An arginine is the most distinctive feature of this site: a long, positively charged side chain on a helix, lying beside greasy isoleucines. Near it runs a short strand with an acidic residue at each end, and a second helix adds more greasy surface along with polar and acidic groups. The target is DivK, the polar-differentiation response regulator from Sphingobacterium, and the sequence shown may be one domain of it. Response regulators relay signals in bacteria, typically through phosphorylation of an aspartate.

Target sequence: MNKKIFICEDNIHVLNAIMDVLSVTGAELIAELDSTRALERMLTIRPDVLICDIEMPIVSGSELIRLIRKSEILNNVFVLGISASHNGKEASMLAGANAFIEKPFDICDFMAALPF

The binder is a nanobody, a single antibody domain that usually grips its target with three loops, CDR1, CDR2 and CDR3.

Starting binder sequence: QVQLVESGGGSVQAGGSLRLSCAASGNTRRLVQVGWFRQGPGKEREGVASILLDDGSTYYTDSVKGRFTISQDNAKNTIYLQMNSLKPEDTAMYFCAGLRYTTSDYEYEELYQYWGRGTQVTVSS

Structure prediction before any mutation:
Amino acid sequence: MNKKIFICEDNIHVLNAIMDVLSVTGAELIAELDSTRALERMLTIRPDVLICDIEMPIVSGSELIRLIRKSEILNNVFVLGISASHNGKEASMLAGANAFIEKPFDICDFMAALPF
Amino acid sequence: QVQLVESGGGSVQAGGSLRLSCAASGNTRRLVQVGWFRQGPGKEREGVASILLDDGSTYYTDSVKGRFTISQDNAKNTIYLQMNSLKPEDTAMYFCAGLRYTTSDYEYEELYQYWGRGTQVTVSS
């Protein structure tokens, strides 16, 4: 069974930290640094989980989540929002995220937020 | 643990061709994308080409499009970089690098987990 996790995060160091945490899951991991490319890639990839930074240039994480929830193909994707700002939780949950983790994150809390 | 070993480098005159090989060994099931990087004299290392091993999708930097071809031989766990129409500015140490995840951001060396030691390509005018 191959879960697909799509990670949209524009900071390479944060992205690598997330990838290190996820490396133990055995999931197929897909990275995207550029939020403007994320939706098109997800329509092809059809991931089970989106991990989405909220503070991203051009297309914010909350806007990406709203687009996902309006998509007939992607509307049921599990969405974990991540943000360094305390306002990011409200923004992500209102946009339709299933869970939220504040940066910097504890590994155990991060893993507990995932749907597996 | 994945090991990457490059070969096929050498000296060639401008306009010539070389084929680089990247042999992968070890726990290669974790290897999902392979890229080639190069570092010219006095320059930073830069991404050249990358291939997704599952579906064969490829990426190329603009300076090599139409001249270089990345490919794979699944039976031999080997990735190739066919370099045609070589120019003196292609002179560099060429590195094979591997990823545990797929990305379209192939040019960012910080994303790659596995690295070979490199093979030298020298193109004389």
């Amino acid at each position: 069974m191959n879960k697909k996790i799509f990670i949209c995060e524009d900071n390479i160091h944060v992205l690598n930290a997330i990838m290190d945490v996820l490396s133990v899951t055995g999931a197929e991991l897909i990275a995207e640094l550029d939020s403007t490319r994320a939706l098109e890639r997800m329509l092809t990839i059809r991931p089970d989980v989106l991990i989405c930074d909220i503070e991203m240039p051009i297309v914010s994480g909350s806007e990406l989540i709203r687009l996902i929830r309006k998509s007939e193909i992607l509307n049921n994707v599990f969405v974990l929002g991540i943000s360094a700002s305390h306002n990011g939780k409200e923004a992500s949950m209102l946009a339709g995220a299933n869970a939220f983790i504040e940066k910097p994150f504890d590994i155990c809390d991060f893993m507990a937020a995932l749907p597996f | 643990q994945v090991q990457l070993v490059e070969s096929g480098g050498g000296s060639v005159q401008a306009g010539g061709s070389l084929r680089l090989s990247c042999a992968a060994s070890g726990n290669t099931r974790r290897l999902v994308q392979v890229g080639w990087f190069r570092q010219g004299p006095g320059k930073e290392r830069e991404g050249v080409a990358s291939i997704l091993l599952d579906d064969g999708s490829t990426y190329y930097t603009d300076s090599v499009k139409g001249r270089f071809t990345i490919s794979q031989d699944n039976a031999k766990n080997t990735i190739y970089l066919q370099m045609n129409s070589l120019k003196p500015e292609d002179t560099a140490m060429y590195f094979c690098a591997g990823l545990r995840y797929t990305t379209s951001d192939y040019e960012y060396e910080e994303l790659y987990q596995y690295w070979g030691r490199g093979t030298q390509v020298t193109v004389s005018s």

Numbering runs sequentially along each chain, not by an antibody scheme. The arginine described above is the target's Arg41, and the strand runs from Glu28 to Glu32. Calls of better or worse binding rest on interfaces scored in predicted structures, so poses and outcomes alike were computed, not measured.

The starting binder had no reliably predicted placement on DivK, so its contacts could not be read. Mutations were tried in pairs, each pair on the current lead, which at first was the starting binder.

## Step 1: Arg100Trp and Ser104Thr

Both positions lie in CDR3. Arg100Trp exchanged a positive charge for a large aromatic ring, while Ser104Thr added only a methyl group. Neither original residue had a dependable contact. If Arg100Trp and Ser104Thr were made together, the binder was predicted to bind the target worse, so the current lead stayed as it was. The new pose was no more trustworthy, and no contact explains the result.

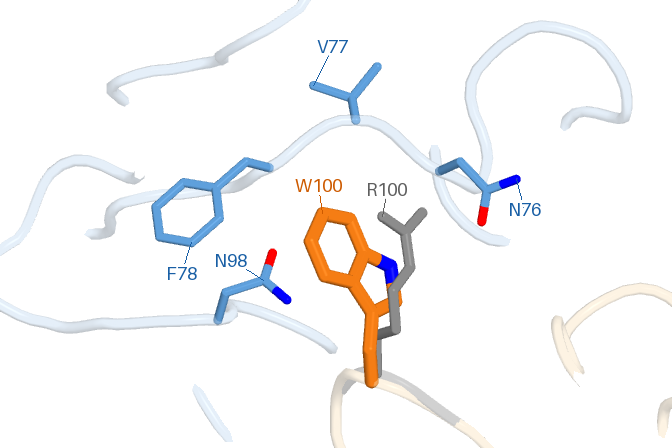
Arg100Trp, with the old side chain in gray, the new one in orange and target residues Asn76, Val77, Phe78 and Asn98 in blue; the old binder is laid onto the new pose. These views use one predicted model apiece and draw its polar contacts as dashes; the description keeps to bonds found in a majority of the models.

## Step 2: Thr103Arg and Tyr108Phe

Here CDR3 gained a long, charged side chain at 103 and lost a hydroxyl at 108, where the aromatic ring remained. What the old threonine and tyrosine touched was unknown. When Thr103Arg and Tyr108Phe were introduced into the current lead, predicted binding to the target was weakened. The pair was dropped. With the placement still uncertain, the loss cannot be assigned to the added charge or to the missing hydroxyl.

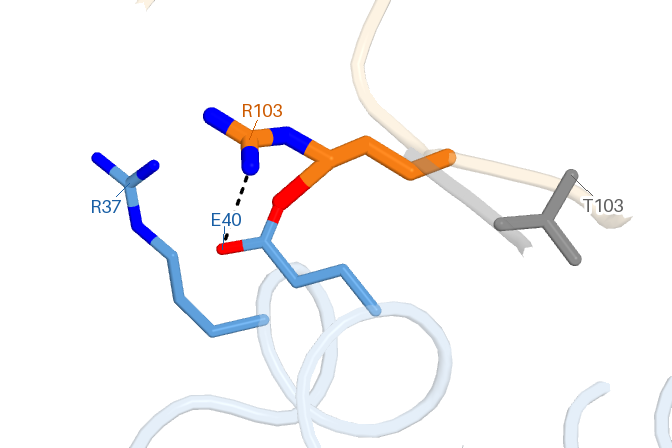
Thr103Arg near target residues Arg37 and Glu40, with the old binder laid onto the new pose.

## Step 3: Arg30Tyr and Glu110Val

This step reached into CDR1, where Arg30Tyr replaced a charged chain with an aromatic one. In CDR3, Glu110Val replaced an acid with a small greasy side chain. No contact had been established for either old residue. In the presence of Arg30Tyr and Glu110Val, computed binding to the target appeared diminished, and the current lead was kept. The model gave no firm new contacts from which to draw a reason.

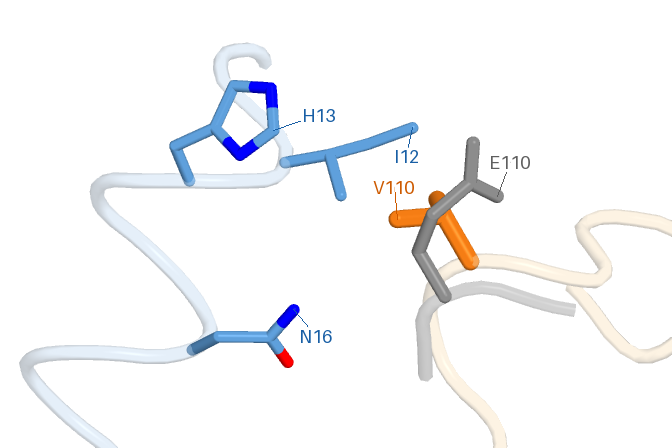
Glu110Val near target residues Ile12, His13 and Asn16.

## Step 4: Thr102Ile and Tyr108His

Thr102Ile made a CDR3 position larger and fully greasy. Tyr108His put a smaller, more polar ring in place of tyrosine. The contacts of both old residues were unresolved. The predicted effect of Thr102Ile and Tyr108His on binding was unfavorable, and neither mutation was carried forward. Because they were tested together on an uncertain pose, this result does not condemn either one alone.

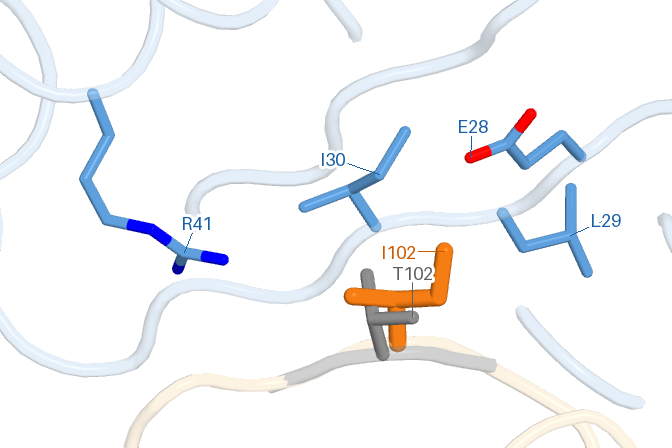
Thr102Ile near target residues Glu28, Leu29, Ile30 and Arg41.

## Step 5: Thr103Arg and Glu110Tyr

Thr103Arg returned, this time beside Glu110Tyr, which exchanged a negative charge for a bulky aromatic ring. Again, nothing certain was known about what the old side chains touched. Thr103Arg and Glu110Tyr, compared with the current lead, were predicted to reduce affinity for the target. The lead therefore stood. Thr103Arg had now failed to help with two different partners, but no dependable contact showed why.

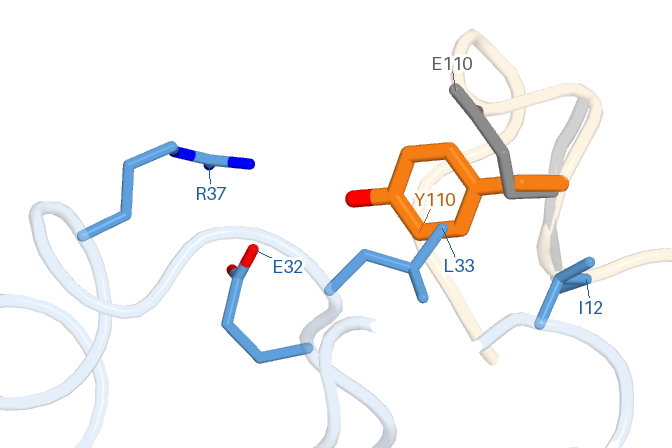
Glu110Tyr near target residues Ile12, Glu32, Leu33 and Arg37, with the old binder laid onto the new pose.

## Step 6: Tyr101Glu and Asp105Glu

Tyr101Glu replaced an aromatic ring in CDR3 with an acid. Asp105Glu was gentler, keeping the negative charge but lengthening the side chain. The old tyrosine and aspartate had no contacts that could be trusted. In terms of binding the target, Tyr101Glu and Asp105Glu presumably made the binder inferior to the current lead, which was retained. The poses do not reveal which change mattered more.

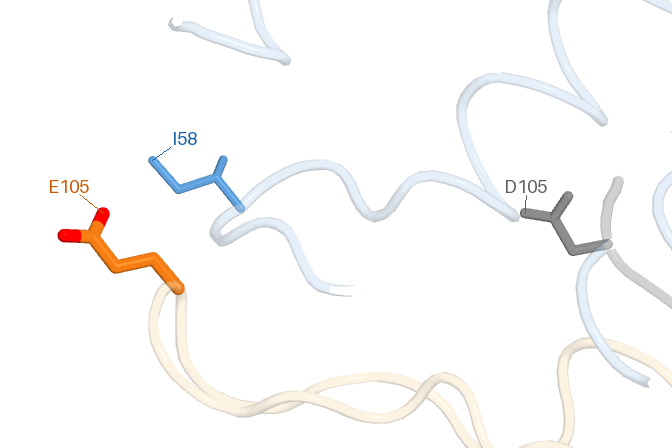
Asp105Glu near target residue Ile58, with the old binder laid onto the new pose.

## Step 7: Thr103Pro and Tyr108Ile

Thr103Pro placed a rigid residue in the middle of CDR3, and Tyr108Ile replaced an aromatic side chain with a branched, greasy one. Neither original had a known partner on the target. If Thr103Pro and Tyr108Ile were made, the binder was expected to bind the target worse. Both were set aside. Proline can restrict a loop's shape, but nothing in the uncertain pose shows that this was the cause.

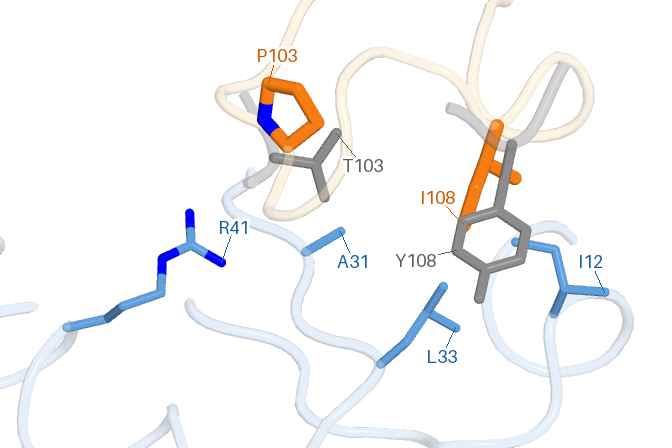
Thr103Pro and Tyr108Ile near target residues Ile12, Ala31, Leu33 and Arg41.

## Step 8: Arg100Glu and Tyr101Asp

These neighboring CDR3 mutations pushed the loop strongly toward negative charge: Arg100Glu reversed a charge, and Tyr101Asp replaced an aromatic ring with a short acid. The roles of the old pair remained unseen. When Arg100Glu and Tyr101Asp were introduced into the current lead, modelled binding to the target was weakened, so the lead did not change. The charge shift was large, but without a dependable pose its effect cannot be traced to any target residue.

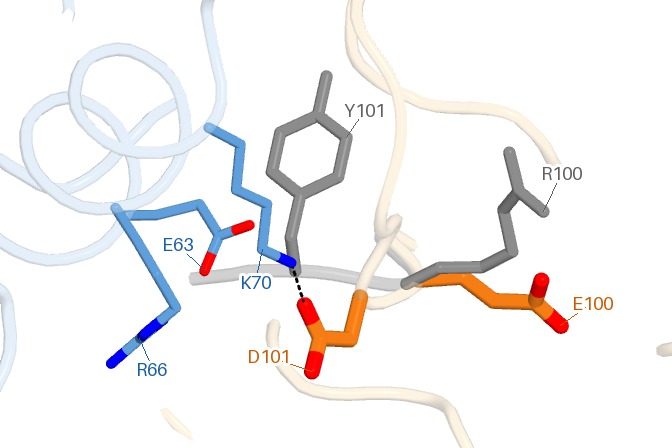
Arg100Glu and Tyr101Asp near target residues Glu63, Arg66 and Lys70, with the old binder laid onto the new pose.

## Step 9: Asp105Lys and Glu110Leu

Both mutations removed an acid from CDR3. Asp105Lys reversed the charge, and Glu110Leu put a greasy side chain in place of a charged one. Neither acid had a confirmed contact. In the presence of Asp105Lys and Glu110Leu, predicted binding to the target appeared diminished, and the acids stayed in the lead. Charge alone is not a safe explanation, because Asp105Glu had kept the charge in another losing pair.

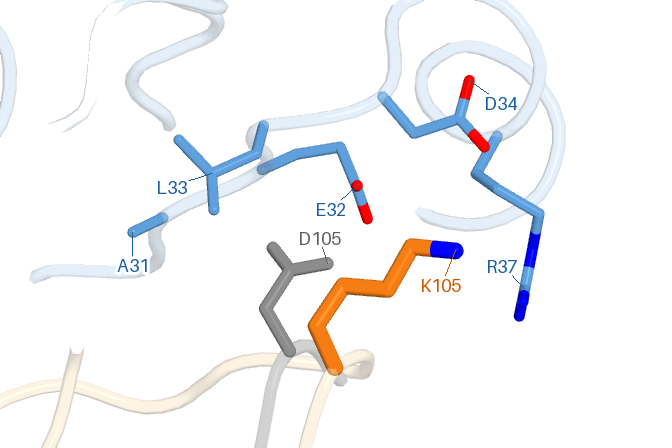
Asp105Lys near target residues Ala31, Glu32, Leu33, Asp34 and Arg37.

## Step 10: Glu110His and Leu111Ile

Glu110His substituted a ring that is often neutral for an acid. Leu111Ile, next door, kept the same greasy character and changed only the branching. No trustworthy contact was available for either old residue. The expected effect of Glu110His and Leu111Ile on binding was unfavorable, and the current lead was left alone. The contacts offer no explanation.

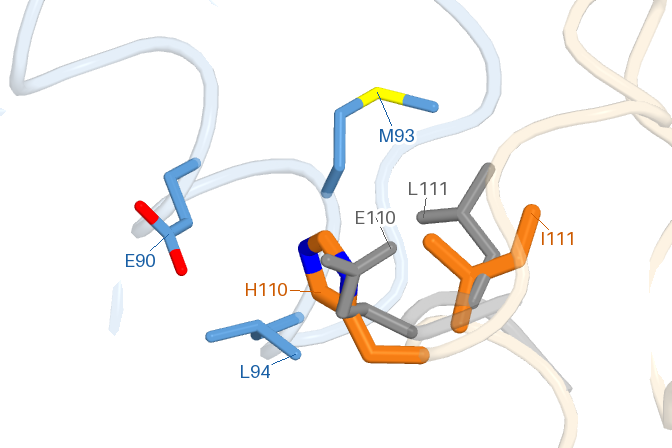
Glu110His and Leu111Ile near target residues Glu90, Met93 and Leu94, with the old binder laid onto the new pose.

## Step 11: Arg100Asp and Tyr108Met

Arg100Asp again reversed the charge at position 100, now with a shorter acid. Tyr108Met replaced an aromatic ring with a flexible, greasy chain. The original contacts were still undefined. Arg100Asp and Tyr108Met, compared with the current lead, were predicted to reduce affinity for the target, and neither was adopted. Once more, the pose was too uncertain to supply a cause.

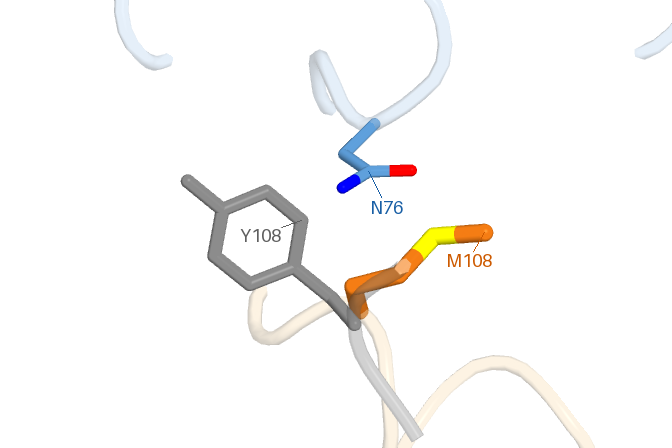
Tyr108Met near target residue Asn76, with the old binder laid onto the new pose.

## Step 12: Asp54Lys and Ser104Phe

Asp54Lys reversed a charge in CDR2, while Ser104Phe put a large aromatic ring in CDR3 where a small polar side chain had been. The old aspartate and serine had no dependable contacts. In terms of binding the target, Asp54Lys and Ser104Phe presumably made the binder far superior to the current lead. Both were carried forward.

A readable interface now appeared. Lys54 formed a salt bridge with the target's Glu28, and Phe104 lay against Ile30, Arg41 and Ile45. The likely reason is that both side chains matched their surroundings, opposite charge in one case and greasy surface in the other. The pair does not show how much each contributed.

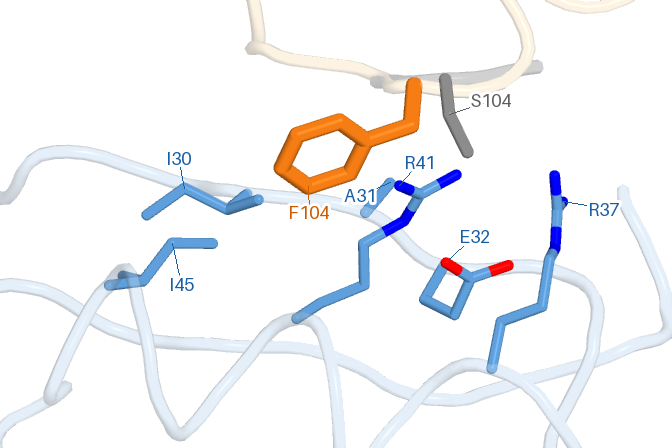
Ser104Phe near target residues Ile30, Ala31, Glu32, Arg37, Arg41 and Ile45.

## Step 13: Tyr101Trp and Leu111Ile

With a dependable pose in hand, the old contacts could be read. Tyr101 rested against the target's Met19, Leu29 and Ala31, and Leu111 nestled against Ile12 and Leu33. Tyr101Trp enlarged the first side chain; Leu111Ile reshaped the second. If Tyr101Trp and Leu111Ile were made, the binder was predicted to bind the target far worse, so Tyr101 and Leu111 remained.

The reliable placement disappeared. Both replacements were still greasy, so a poor fit in size or shape is a possible reason, though the pair leaves the culprit open.

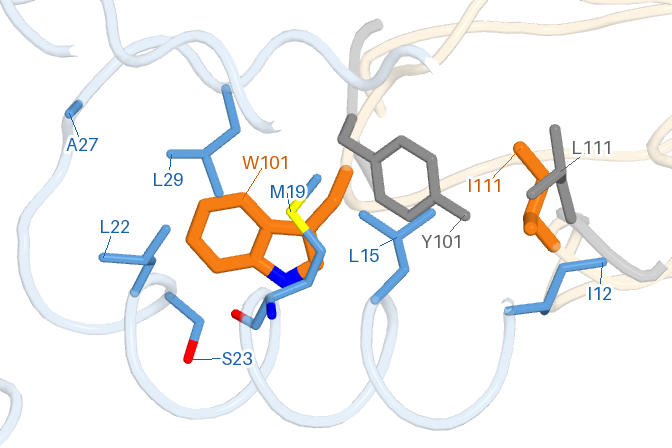
Tyr101Trp and Leu111Ile near target residues Ile12, Leu15, Met19, Leu22, Ser23, Ala27 and Leu29, with the variant laid onto the earlier design's pose.

## Step 14: Thr103Val and Phe104Lys

Thr103 made only marginal contact with the target's Ala31, whereas Phe104 covered Ile30, Arg41 and Ile45. Thr103Val traded a hydroxyl for a methyl group, and Phe104Lys replaced the aromatic ring with a positively charged chain. When Thr103Val and Phe104Lys were introduced into the current lead, predicted binding to the target was greatly weakened. Neither was kept.

The confident interface was lost again. Phe104Lys may have been the greater burden, since it would bring positive charge toward Arg41 and remove the ring from greasy surface, but the pair was not separated.

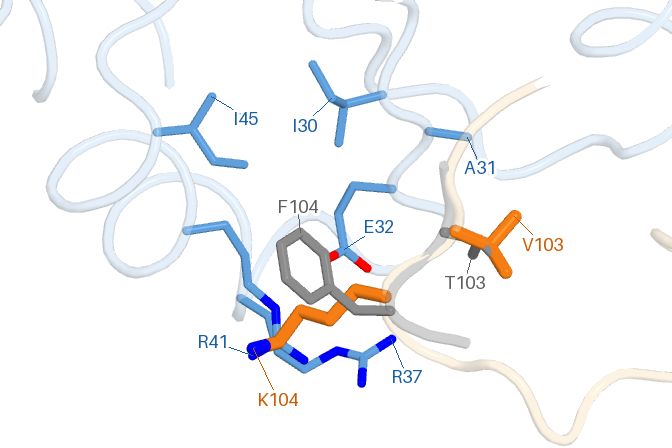
Thr103Val and Phe104Lys near target residues Ile30, Ala31, Glu32, Arg37, Arg41 and Ile45, with the variant laid onto the earlier design's pose.

## Step 15: Arg100Ser and Leu111Phe

Arg100's side chain hydrogen-bonded to the backbone of the target's Asn16 and formed a salt bridge with Asp20. Leu111 sat against Ile12 and Leu33. Arg100Ser removed the charge and most of the length; Leu111Phe added an aromatic ring. In the presence of Arg100Ser and Leu111Phe, computed binding to the target appeared diminished, and the lead was unchanged.

Ser100 held no lasting contact. Phe111 kept the old neighbors and added Leu15, but the binder's Asp105 lost both its hydrogen bond to the backbone of Leu33 and its packing there. The extra greasy contact probably did not make up for these losses.

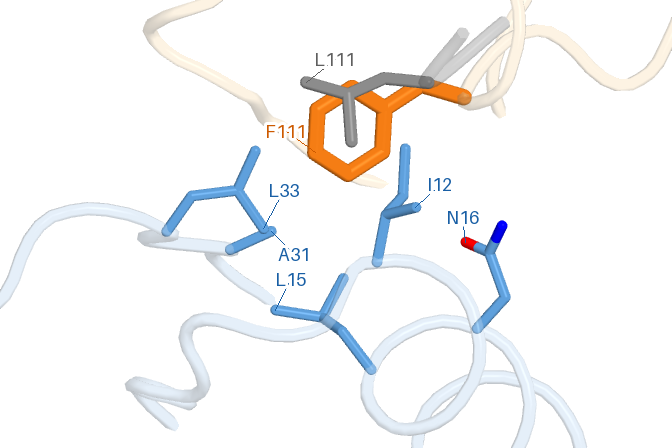
Leu111Phe near target residues Ile12, Leu15, Asn16, Ala31 and Leu33.

## Step 16: Thr102Ile and Tyr106Phe

Thr102 paired through its backbone with the backbones of the target's Leu29 and Ala31, and its side chain met Ile30. Tyr106 had no lasting contact with the target. Thr102Ile enlarged the greasy surface, and Tyr106Phe removed a hydroxyl. The predicted effect of Thr102Ile and Tyr106Phe on binding was favorable, and both joined the current lead.

Ile102 kept the backbone pairing and now lay against Glu28 and Ile30. Its added greasy surface is the likeliest reason, since Phe106 still touched nothing steadily. Asp105 again lost its hydrogen bond to Leu33, so the gain had a cost. Thr102Ile had been in a losing pair in step 4, a reminder that partners and starting pose matter.

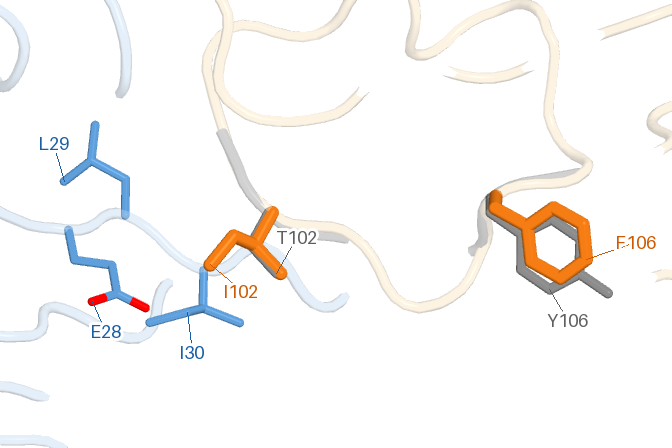
Thr102Ile and Tyr106Phe near target residues Glu28, Leu29 and Ile30.

## Step 17: Arg29Ser and Phe104Ser

Arg29, in CDR1, had no lasting contact with the target, while Phe104 leaned on Arg41 and Ile45. Arg29Ser removed a positive charge. Phe104Ser restored the small side chain that position 104 had carried at the start. Arg29Ser and Phe104Ser, compared with the current lead, were predicted to reduce affinity for the target greatly. The lead kept Arg29 and Phe104.

Ser104 merely grazed Glu32, Arg37 and Arg41, and Ser29 made no steady contact. Asp105 regained its hydrogen bond to the backbone of Leu33, but this did not rescue the design. The likeliest reason is the loss of the aromatic surface at 104.

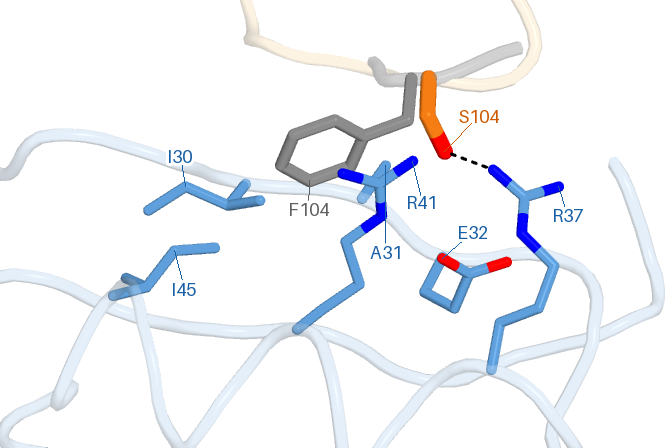
Phe104Ser near target residues Ile30, Ala31, Glu32, Arg37, Arg41 and Ile45.

## Step 18: Arg29Ser and Arg100His

Arg29Ser was tried again, still at a position without a lasting target contact. Its new partner, Arg100His, replaced the arginine that formed a salt bridge with the target's Asp20. In terms of binding the target, Arg29Ser and Arg100His presumably made the binder superior to the current lead, and both were carried forward.

His100 gave up the salt bridge and lay against Met19 instead. Elsewhere, Phe104 regained contact with Ile30, and the backbone of Glu110 formed a hydrogen bond to Asn16. These gains may together have outweighed the lost charge pairing, but the contribution of each mutation remains unknown.

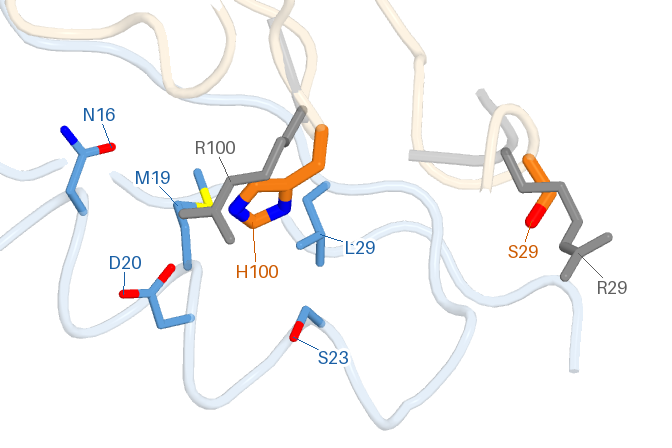
Arg29Ser and Arg100His near target residues Asn16, Met19, Asp20, Ser23 and Leu29.

## The final design

The design from step 18 was the overall best, predicted to bind far better than the starting binder. It carries Arg29Ser, Asp54Lys, Arg100His, Thr102Ile, Ser104Phe and Tyr106Phe.

Final binder sequence: QVQLVESGGGSVQAGGSLRLSCAASGNTSRLVQVGWFRQGPGKEREGVASILLKDGSTYYTDSVKGRFTISQDNAKNTIYLQMNSLKPEDTAMYFCAGLHYITFDFEYEELYQYWGRGTQVTVSS

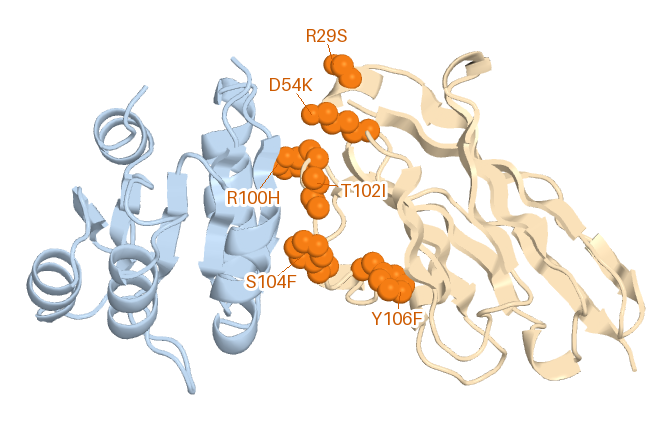
The whole final complex, with the target in pale blue, the binder in pale orange and the side chains that differ from the start as orange spheres.

## What this target wants from a binder

The predictions favor a CDR3 that runs along the target's strand and offers greasy side chains on both sides. Position 104 has the strongest case: they favor phenylalanine against Ile30, Arg41 and Ile45, and both later replacements, lysine and serine, came in pairs that fared far worse. Position 102 suits isoleucine, whose backbone also pairs with Leu29 and Ala31, though its benefit appeared only once the pose was dependable.

At 101, tyrosine is favored. It touches Met19, Leu29 and Ala31 and hydrogen-bonds to Asn16, while acids and tryptophan appeared only in losing pairs. Leucine is favored at 111, beside Ile12 and Leu33; isoleucine and phenylalanine did not help in the pairs tried. Tyrosine at 108 also meets Leu33, and none of its replacements came in a winning pair.

Charge needs careful placement. Lysine at 54 suits Glu28. Aspartate at 105 forms a salt bridge with Arg37, despite lying uncomfortably near the like-charged Glu32, and neither glutamate nor lysine improved on it in pairs. Glutamate at 110 is worth keeping, as every replacement tried there lost, though always with a partner. At 100, histidine against Met19 was accepted in place of arginine's salt bridge with Asp20, whereas serine, tryptophan and acids were not favored in their pairs.

The predictions advise against placing positive charge at 104, shrinking that side chain, or assuming that a larger ring at 101 or 111 will fit better. Positions 29 and 106 have no steady target contact, so their mutations earn no separate credit. Because every step changed two residues, testing the mutations singly would be the clearest way to sharpen these lessons.